Substitutions in a minibinder against ribosomal protein bS16

The target was small ribosomal subunit protein bS16 from Flavobacteriales: MSVKIRLKRIGKKHKPIYHIVVADSRSPRDGKFIEKLGTYNPHTDPPSIVLKMEDAVSWLMKGAQPTNTVRSILSKNGVLLKKHLLEGVKKGVLTDEECHKRFHGWYKKYKI

The starting design was a 64-residue minibinder: MREERLKIMEKLYEIVKEIGEEEDYELFESYIKRVKKGEVKDSKWFINLMIETIEYYIEELENQ

Here is the predicted structure of the unmutated complex.
Amino acid sequence: MSVKIRLKRIGKKHKPIYHIVVADSRSPRDGKFIEKLGTYNPHTDPPSIVLKMEDAVSWLMKGAQPTNTVRSILSKNGVLLKKHLLEGVKKGVLTDEECHKRFHGWYKKYKI
Amino acid sequence: MREERLKIMEKLYEIVKEIGEEEDYELFESYIKRVKKGEVKDSKWFINLMIETIEYYIEELENQ
Repeated sequence: MSVKIRLKRIGKKHKPIYHIVVADSRSPRDGKFIEKLGTYNPHTDPPSIVLKMEDAVSWLMKGAQPTNTVRSILSKNGVLLKKHLLEGVKKGVLTDEECHKRFHGWYKKYKI
Repeated sequence: MREERLKIMEKLYEIVKEIGEEEDYELFESYIKRVKKGEVKDSKWFINLMIETIEYYIEELENQ
């Protein structure tokens, strides 16, 4: 069973907003999904992104495959970094404290 | 200067259309339409999103 993280178009056809969703890879693009991870509003500059960080990281660690546009969005919001750091914790290369410290450092630099 | 950035965005979009999937680039098309209509400003953030998306497609090709 292949699971993807993809954009689902929502809202009015003149002003689409997108949900970032986990779905079976065989499901239609705008069809049913397993879980909503957040929203992407392209009508602002920069676009507004709201994400359930921990849920997104968890699905990625389980092997969910983001589409390449979603992958870029997740990268810009620090999800891919958090996944990488948590993998280091799982392997025993980092402590939880070191993971938090490195992620927080990134967040201050790129999200302020 | 705005016209030059719009030309860059259109070229990046054409690359994604050639190598990517419609599911991934639909939002690029929508954004470019709104920039052309003057409803939003072109933004460095969005151009960088397009570039990063293309890099991921190139990565996929290299791993085949």

The binder met the target with its second and third helices. Helix 2 lay across the target's basic R6, R9 and R29 and aromatic Y18 and Y40. Helix 3 followed the helical stretch from target N68 to K76 and reached toward P47 and I49. All structures were computed models of the complex, and every binding outcome was a prediction drawn from them rather than a measurement. Each mutant was made from, and compared with, the current lead, initially the starting design.

1. Against E52M with E60D, the current lead was predicted to remain the better binder. In helix 3, E52 had touched target S72, hydrogen-bonded to S75 and formed a salt bridge with K76, while E60 had hydrogen-bonded to N68. Methionine removed a charge and aspartate shortened a reach, but the mutant could not be placed reliably on the target, and neither substitution could be singled out.

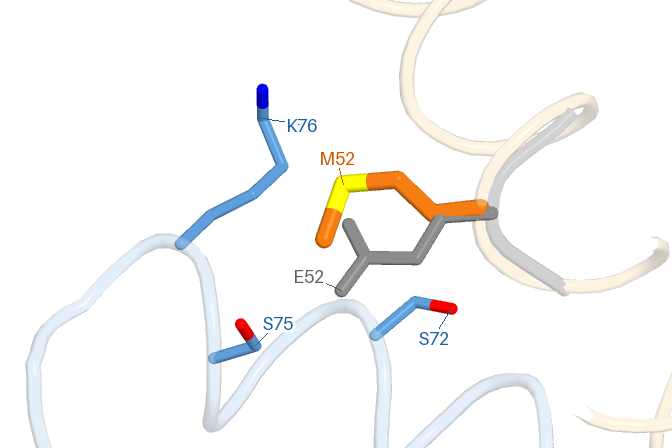
E52M beside target S72, S75 and K76, with the old side chain in gray, the new one in orange and target residues in blue. Dashes in these pictures mark polar contacts in a single prediction; the text counts only contacts that most of the models share.

2. With E22D and L49F, predicted binding was weaker than that of the current lead. E22 in helix 2 had only grazed target R29, whereas L49 in helix 3 had rested against S72, I73 and K76. A rigid ring may have crowded the leucine's space, although the mutant's placement was too uncertain to show this or to exclude a role for E22D.

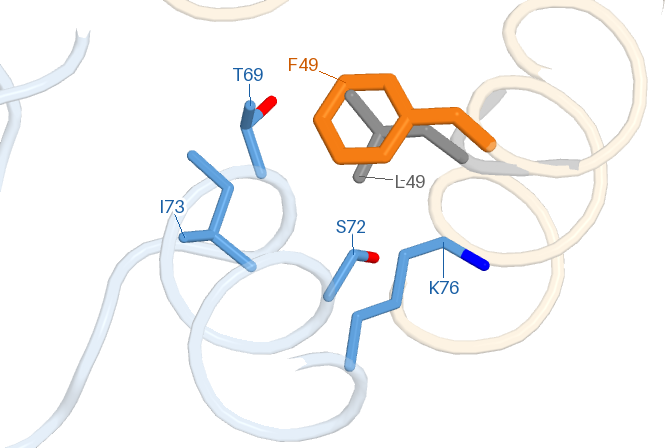
L49F, overlaid on the earlier design's pose, with target T69, S72, I73 and K76.

3. E23Y with D24G was, in a word, worse for predicted binding. In helix 2, E23 had paired with target R6 and leaned on R29, and D24 had lain at the fringe of T67, N68 and T69. No dependable complex emerged. Losing acids beside a basic surface was one plausible cause, and glycine's tendency to loosen helices was another.

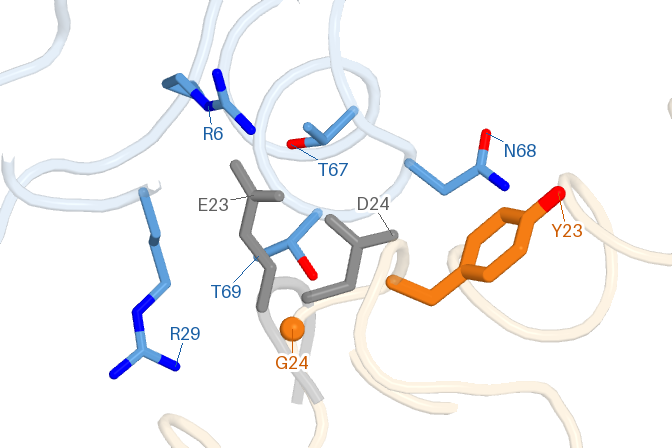
E23Y and D24G, overlaid on the earlier design's pose, with target R6, R29, T67, N68 and T69.

4. With S30V, the mutant was predicted to outperform the current lead. The serine in helix 2 had scarcely reached target P16 and Y18. Valine settled against P16, and binder F28 and T53 gained contact with target T69. A small nonpolar side chain apparently suited the proline ring better than a hydroxyl did. S30V was carried forward.

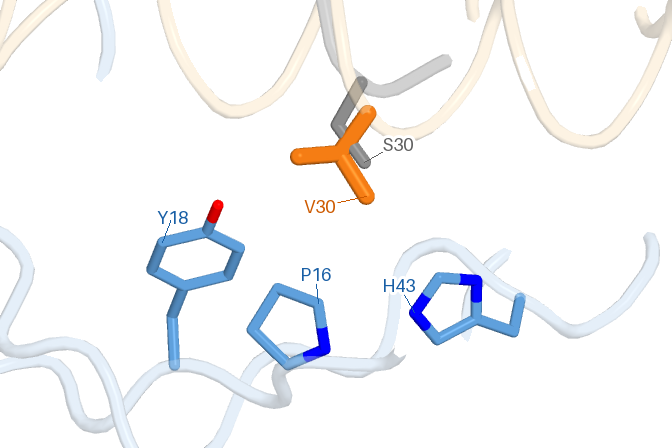
S30V near target P16, Y18 and H43.

5. For W45I with L49F, computed binding fell far below that of the current lead. The tryptophan in helix 3 had spanned target Y40, P47, I49 and K76, while binder L49 covered S72, I73 and K76. The mutant had no trustworthy pose. Isoleucine probably could not cover the indole's broad footprint, but the phenylalanine may have shared the blame.

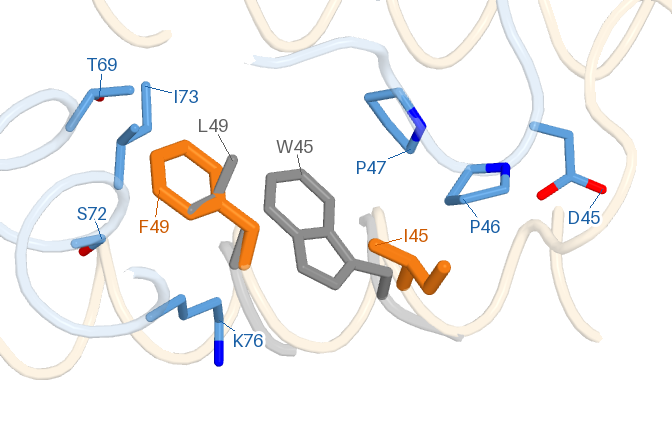
W45I and L49F, overlaid on the earlier design's pose, with target P47, S72, I73 and K76.

6. The prediction for E60L could be summed up as much worse. E60, near the end of helix 3, had hydrogen-bonded to target N68, which a leucine side chain cannot do. The mutant's position was unresolved, but this isolated substitution suggested that the amide of N68 needed a polar partner here.

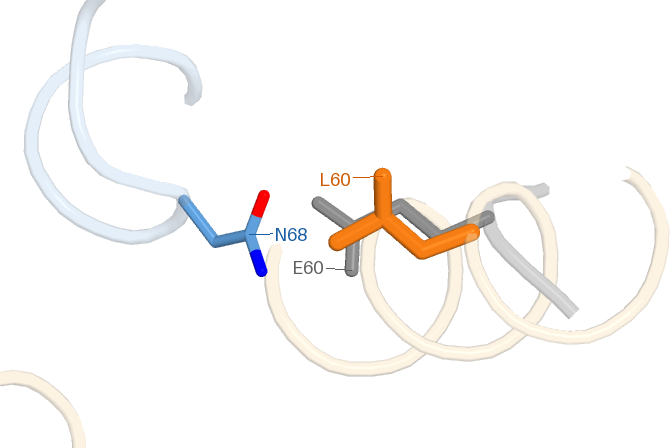
E60L beside target N68.

7. When D24E was tried, the current lead kept the predicted advantage in binding. In that lead, D24 hydrogen-bonded to target T67 and T69 and to the backbone of N68 and T69, where a target helix begins. Glutamate preserved the charge yet gave no reliable pose. Its extra methylene probably pushed the carboxylate out of register with these closely spaced partners.

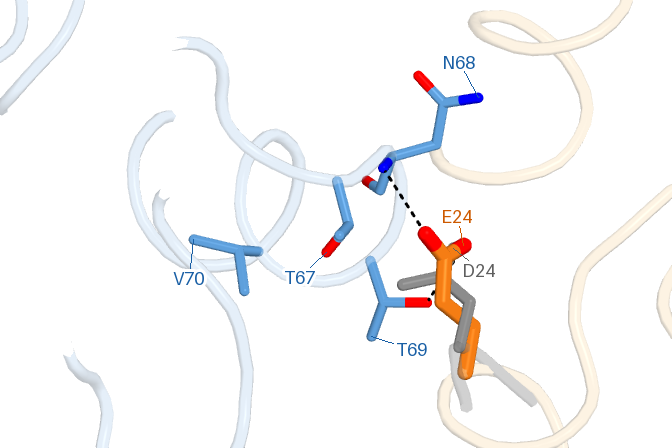
D24E with target T67, N68, T69 and V70.

8. W45L with E60L greatly weakened predicted binding relative to the current lead. The pair removed both the indole lying against target Y40, P47, I49 and K76 and the glutamate bonded to N68, and no convincing complex was found. Since E60L alone had produced a large predicted loss, the cost of W45L could not be judged.

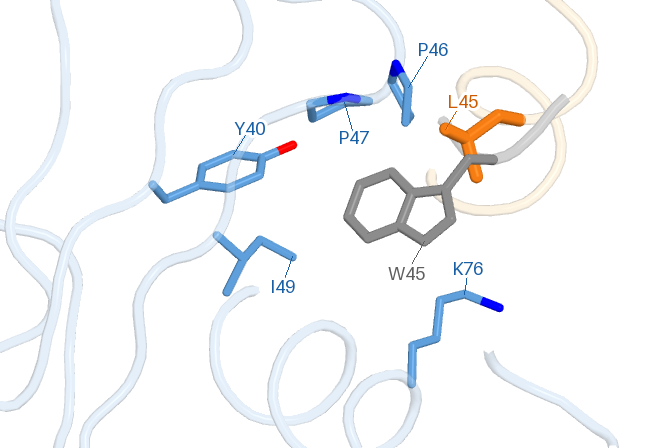
W45L among target Y40, P46, P47, I49 and K76.

9. For D24E with V40I, the binding forecast was much worse. D24 had supported the hydrogen bonds around target T67 to T69, whereas V40, in a binder loop, had only brushed H43. The pose was again uncertain. The drop exceeded that for D24E alone, hinting at an added cost from isoleucine that the valine's slight contact did not explain.

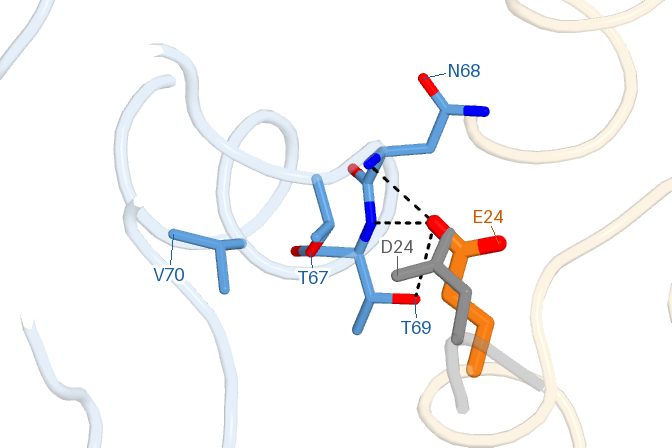
D24E next to target T67, N68, T69 and V70.

10. Faced with E26Y and E60D, the current lead was still expected to bind better. Tyrosine in helix 2 lay against target Y18 and R29 and hydrogen-bonded to the L7 backbone, but gave up the glutamate's salt bridges to R9 and R29. D60 kept the bond to target N68 and added a salt bridge to R71. Elsewhere, binder E23 and D24 gained contacts while F28 and T53 lost theirs with target T69. The forfeited charge pairs at position 26 were a likely cost, though not an isolated one.

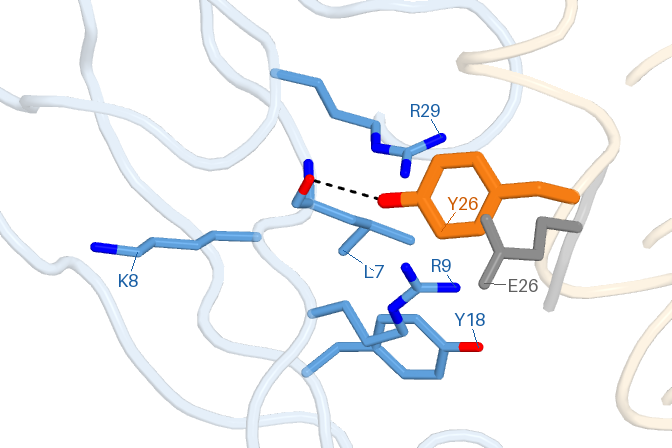
E26Y with target L7, R9, Y18 and R29.

11. With Y31F and Y57N, predicted binding improved greatly over the current lead. Y31 in helix 2 had hardly met target P42, but phenylalanine, lacking the hydroxyl, lay against P47. In helix 3, asparagine preserved the tyrosine's contact with target N68 and added a hydrogen bond. Binder E23 left target R6 and R29 for L7 and T67, while D24 lost its bond to T67. Ring-to-proline contact and amide pairing could each have helped, and both substitutions were carried forward.

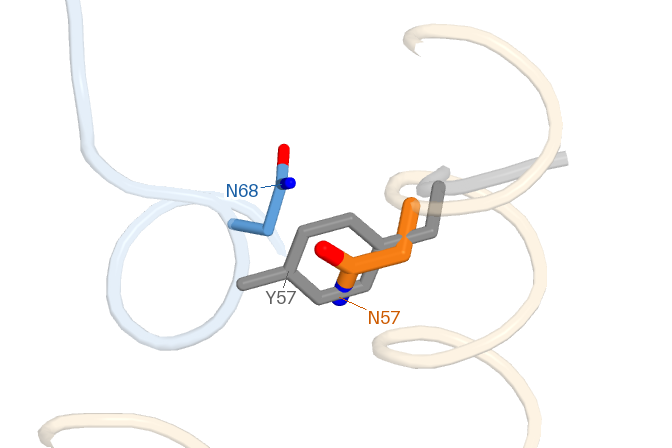
Y57N beside target N68.

12. E22Y was, in a word, neutral for predicted binding. The glutamate had been at the edge of target R29, and tyrosine found no lasting partner. Although binder E26 gained contact with target Y18, and L27 with T69, position 22 appeared to contribute little. The lead was retained.

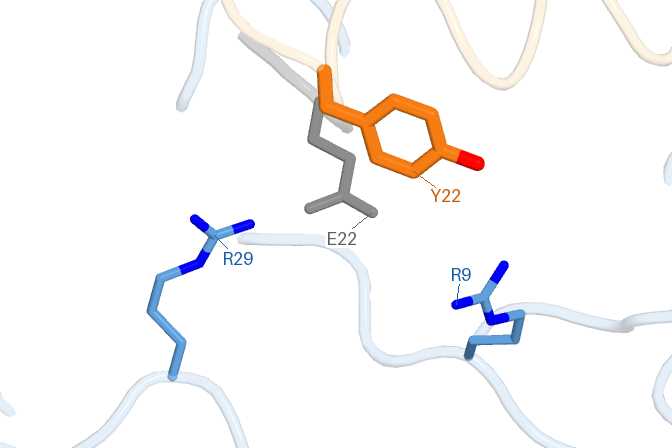
E22Y near target R9 and R29.

13. Compared with E22Y plus E60V, the current lead was predicted to be by far the better binder. Y22 now rested on target R29, and binder V30 regained contact with P16, but V60 lost the hydrogen bond to N68 and barely reached it. Because E22Y alone had been neutral, the valine was the probable cause, echoing leucine at the same position.

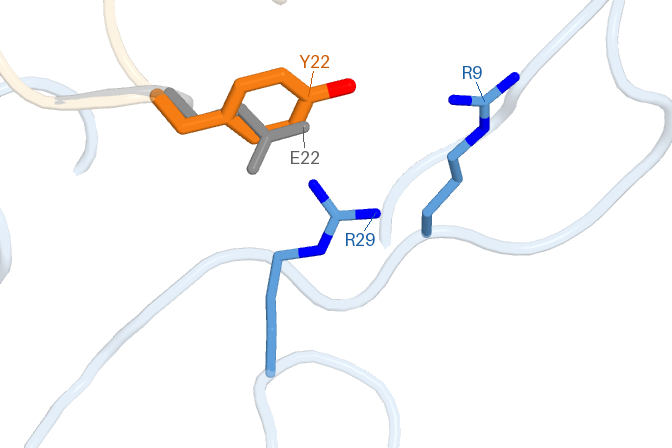
E22Y alongside target R9 and R29.

14. K41R with N57Q left computed binding about unchanged, and the lead stood. In the binder loop, arginine kept the backbone hydrogen bond to target D45 and added contact with it. Q57 still touched target N68 but no longer hydrogen-bonded to it. Binder E23 swung from target L7 and T67 back to R29, and D24 regained its bond to T67. Either the bond at position 57 was dispensable, or the gains offset its loss.

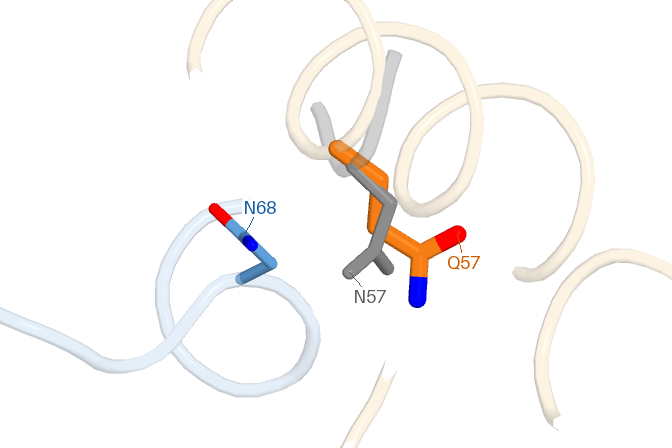
N57Q beside target N68.

15. The one-word prediction for F46P with Y56G was worse. In helix 3, F46 had only skimmed target Y40, and proline held no contact. Y56 had covered target N68, R71 and S72, a surface that glycine left nearly bare. Binder E26, L27 and F31 lost contacts with target Y18, L7 and P47, despite new ones around P42 to D45. Removal of the ring and two helix-weakening residues were both credible causes.

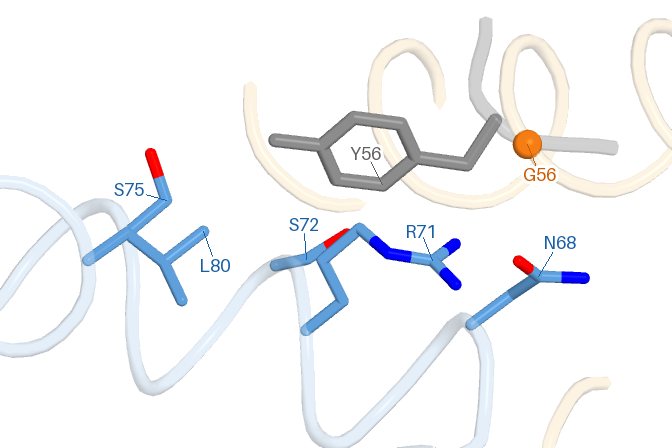
Y56G with target N68, R71, S72 and S75.

16. With E52R, the mutant was predicted roughly to match the current lead, which was kept. Arginine preserved the contact with target S72 and the hydrogen bond to S75, and lay closer along S75, but put a positive charge near K76 in place of a salt bridge. Tolerance of this reversal suggested that the charge pair mattered little.

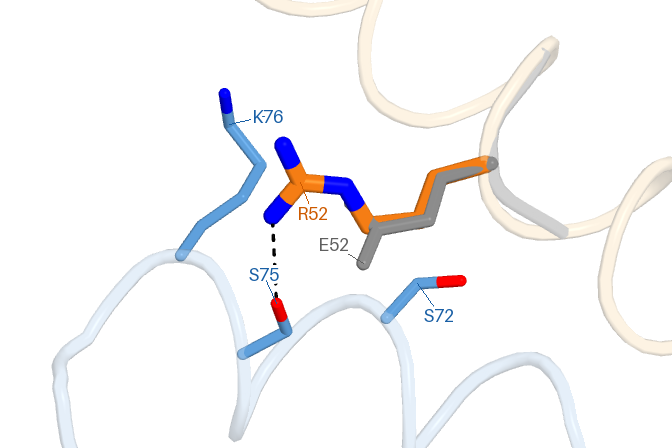
E52R with target S72, S75 and K76.

17. E52M with E60T improved predicted binding relative to the current lead. Methionine gave up the polar bonds to target S75 and K76 and lay against S72 and K76, whose side chain offers a long aliphatic stem. Threonine kept the hydrogen bond to target N68, which the similarly shaped valine had lost. Binder N48 gained a hydrogen bond to target K76, while T53 lost contact with N68. E52M had fared worse alongside E60D in an earlier background, so neither substitution could take sole credit. Both were carried forward.

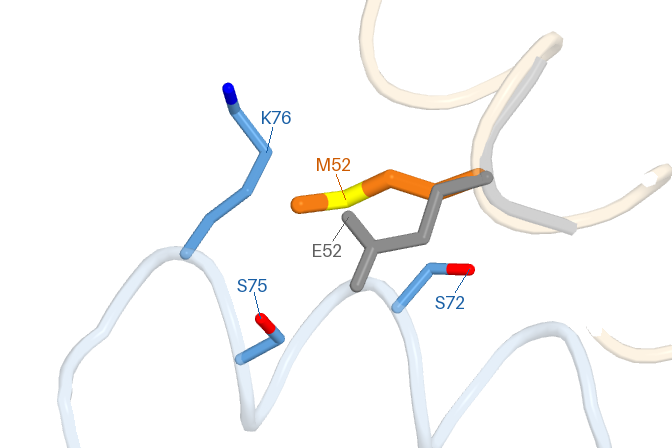
E52M beside target S72, S75 and K76.

18. N48D with Y56G came out worse in predicted binding. In helix 3, aspartate lost the asparagine's hydrogen bond to target K76, despite its complementary charge. G56 made a backbone hydrogen bond to target N68 but no longer covered R71 and S72. Binder N57 also lost hold of target N68, and E59 of R71. The tyrosine may have steadied these neighbours, though Y56G was never tried alone.

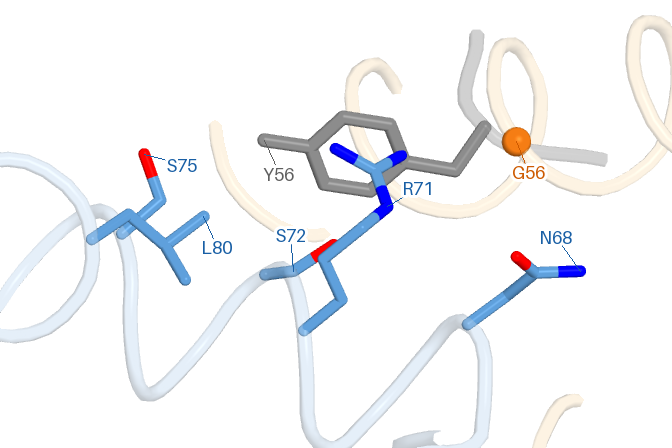
Y56G near target N68, R71, S72 and S75.

The best design overall was mutant 17, which carried S30V, Y31F, E52M, Y57N and E60T. It had a confidently modelled interface and was predicted to bind far better than the starting design.

Its sequence was: MREERLKIMEKLYEIVKEIGEEEDYELFEVFIKRVKKGEVKDSKWFINLMIMTIEYNIETLENQ

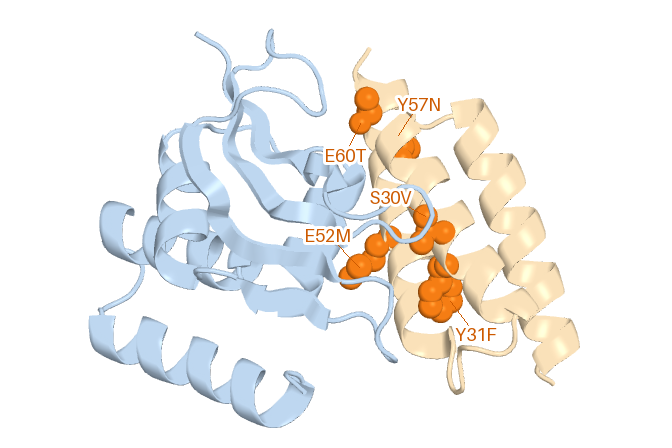
The final complex, with the target in pale blue, the binder in pale orange and side chains that differ from the start as orange spheres.

For this target, the predictions favored a nonpolar centre bordered by well-placed polar groups. On binder helix 2, that meant a short acid at 24 for target T69, acids at 23 and 26 for the L7 backbone and R9, leucine at 27 against Y18 and Y40, and nonpolar residues at 30 and 31 for the target's prolines. On helix 3, the favored designs kept tryptophan at 45, leucine at 49 and tyrosine at 56, although these were changed only in pairs. They faced target N68 with a small amide at 57 and a hydrogen-bonding side chain at 60, threonine in the best design. Binder positions 22 and 52 were more permissive. The predictions most directly disfavored lengthening D24 or putting leucine or valine at 60 and, with less certain attribution, removing the acid at 26, shrinking W45, enlarging L49 or introducing glycine or proline into the binding helices.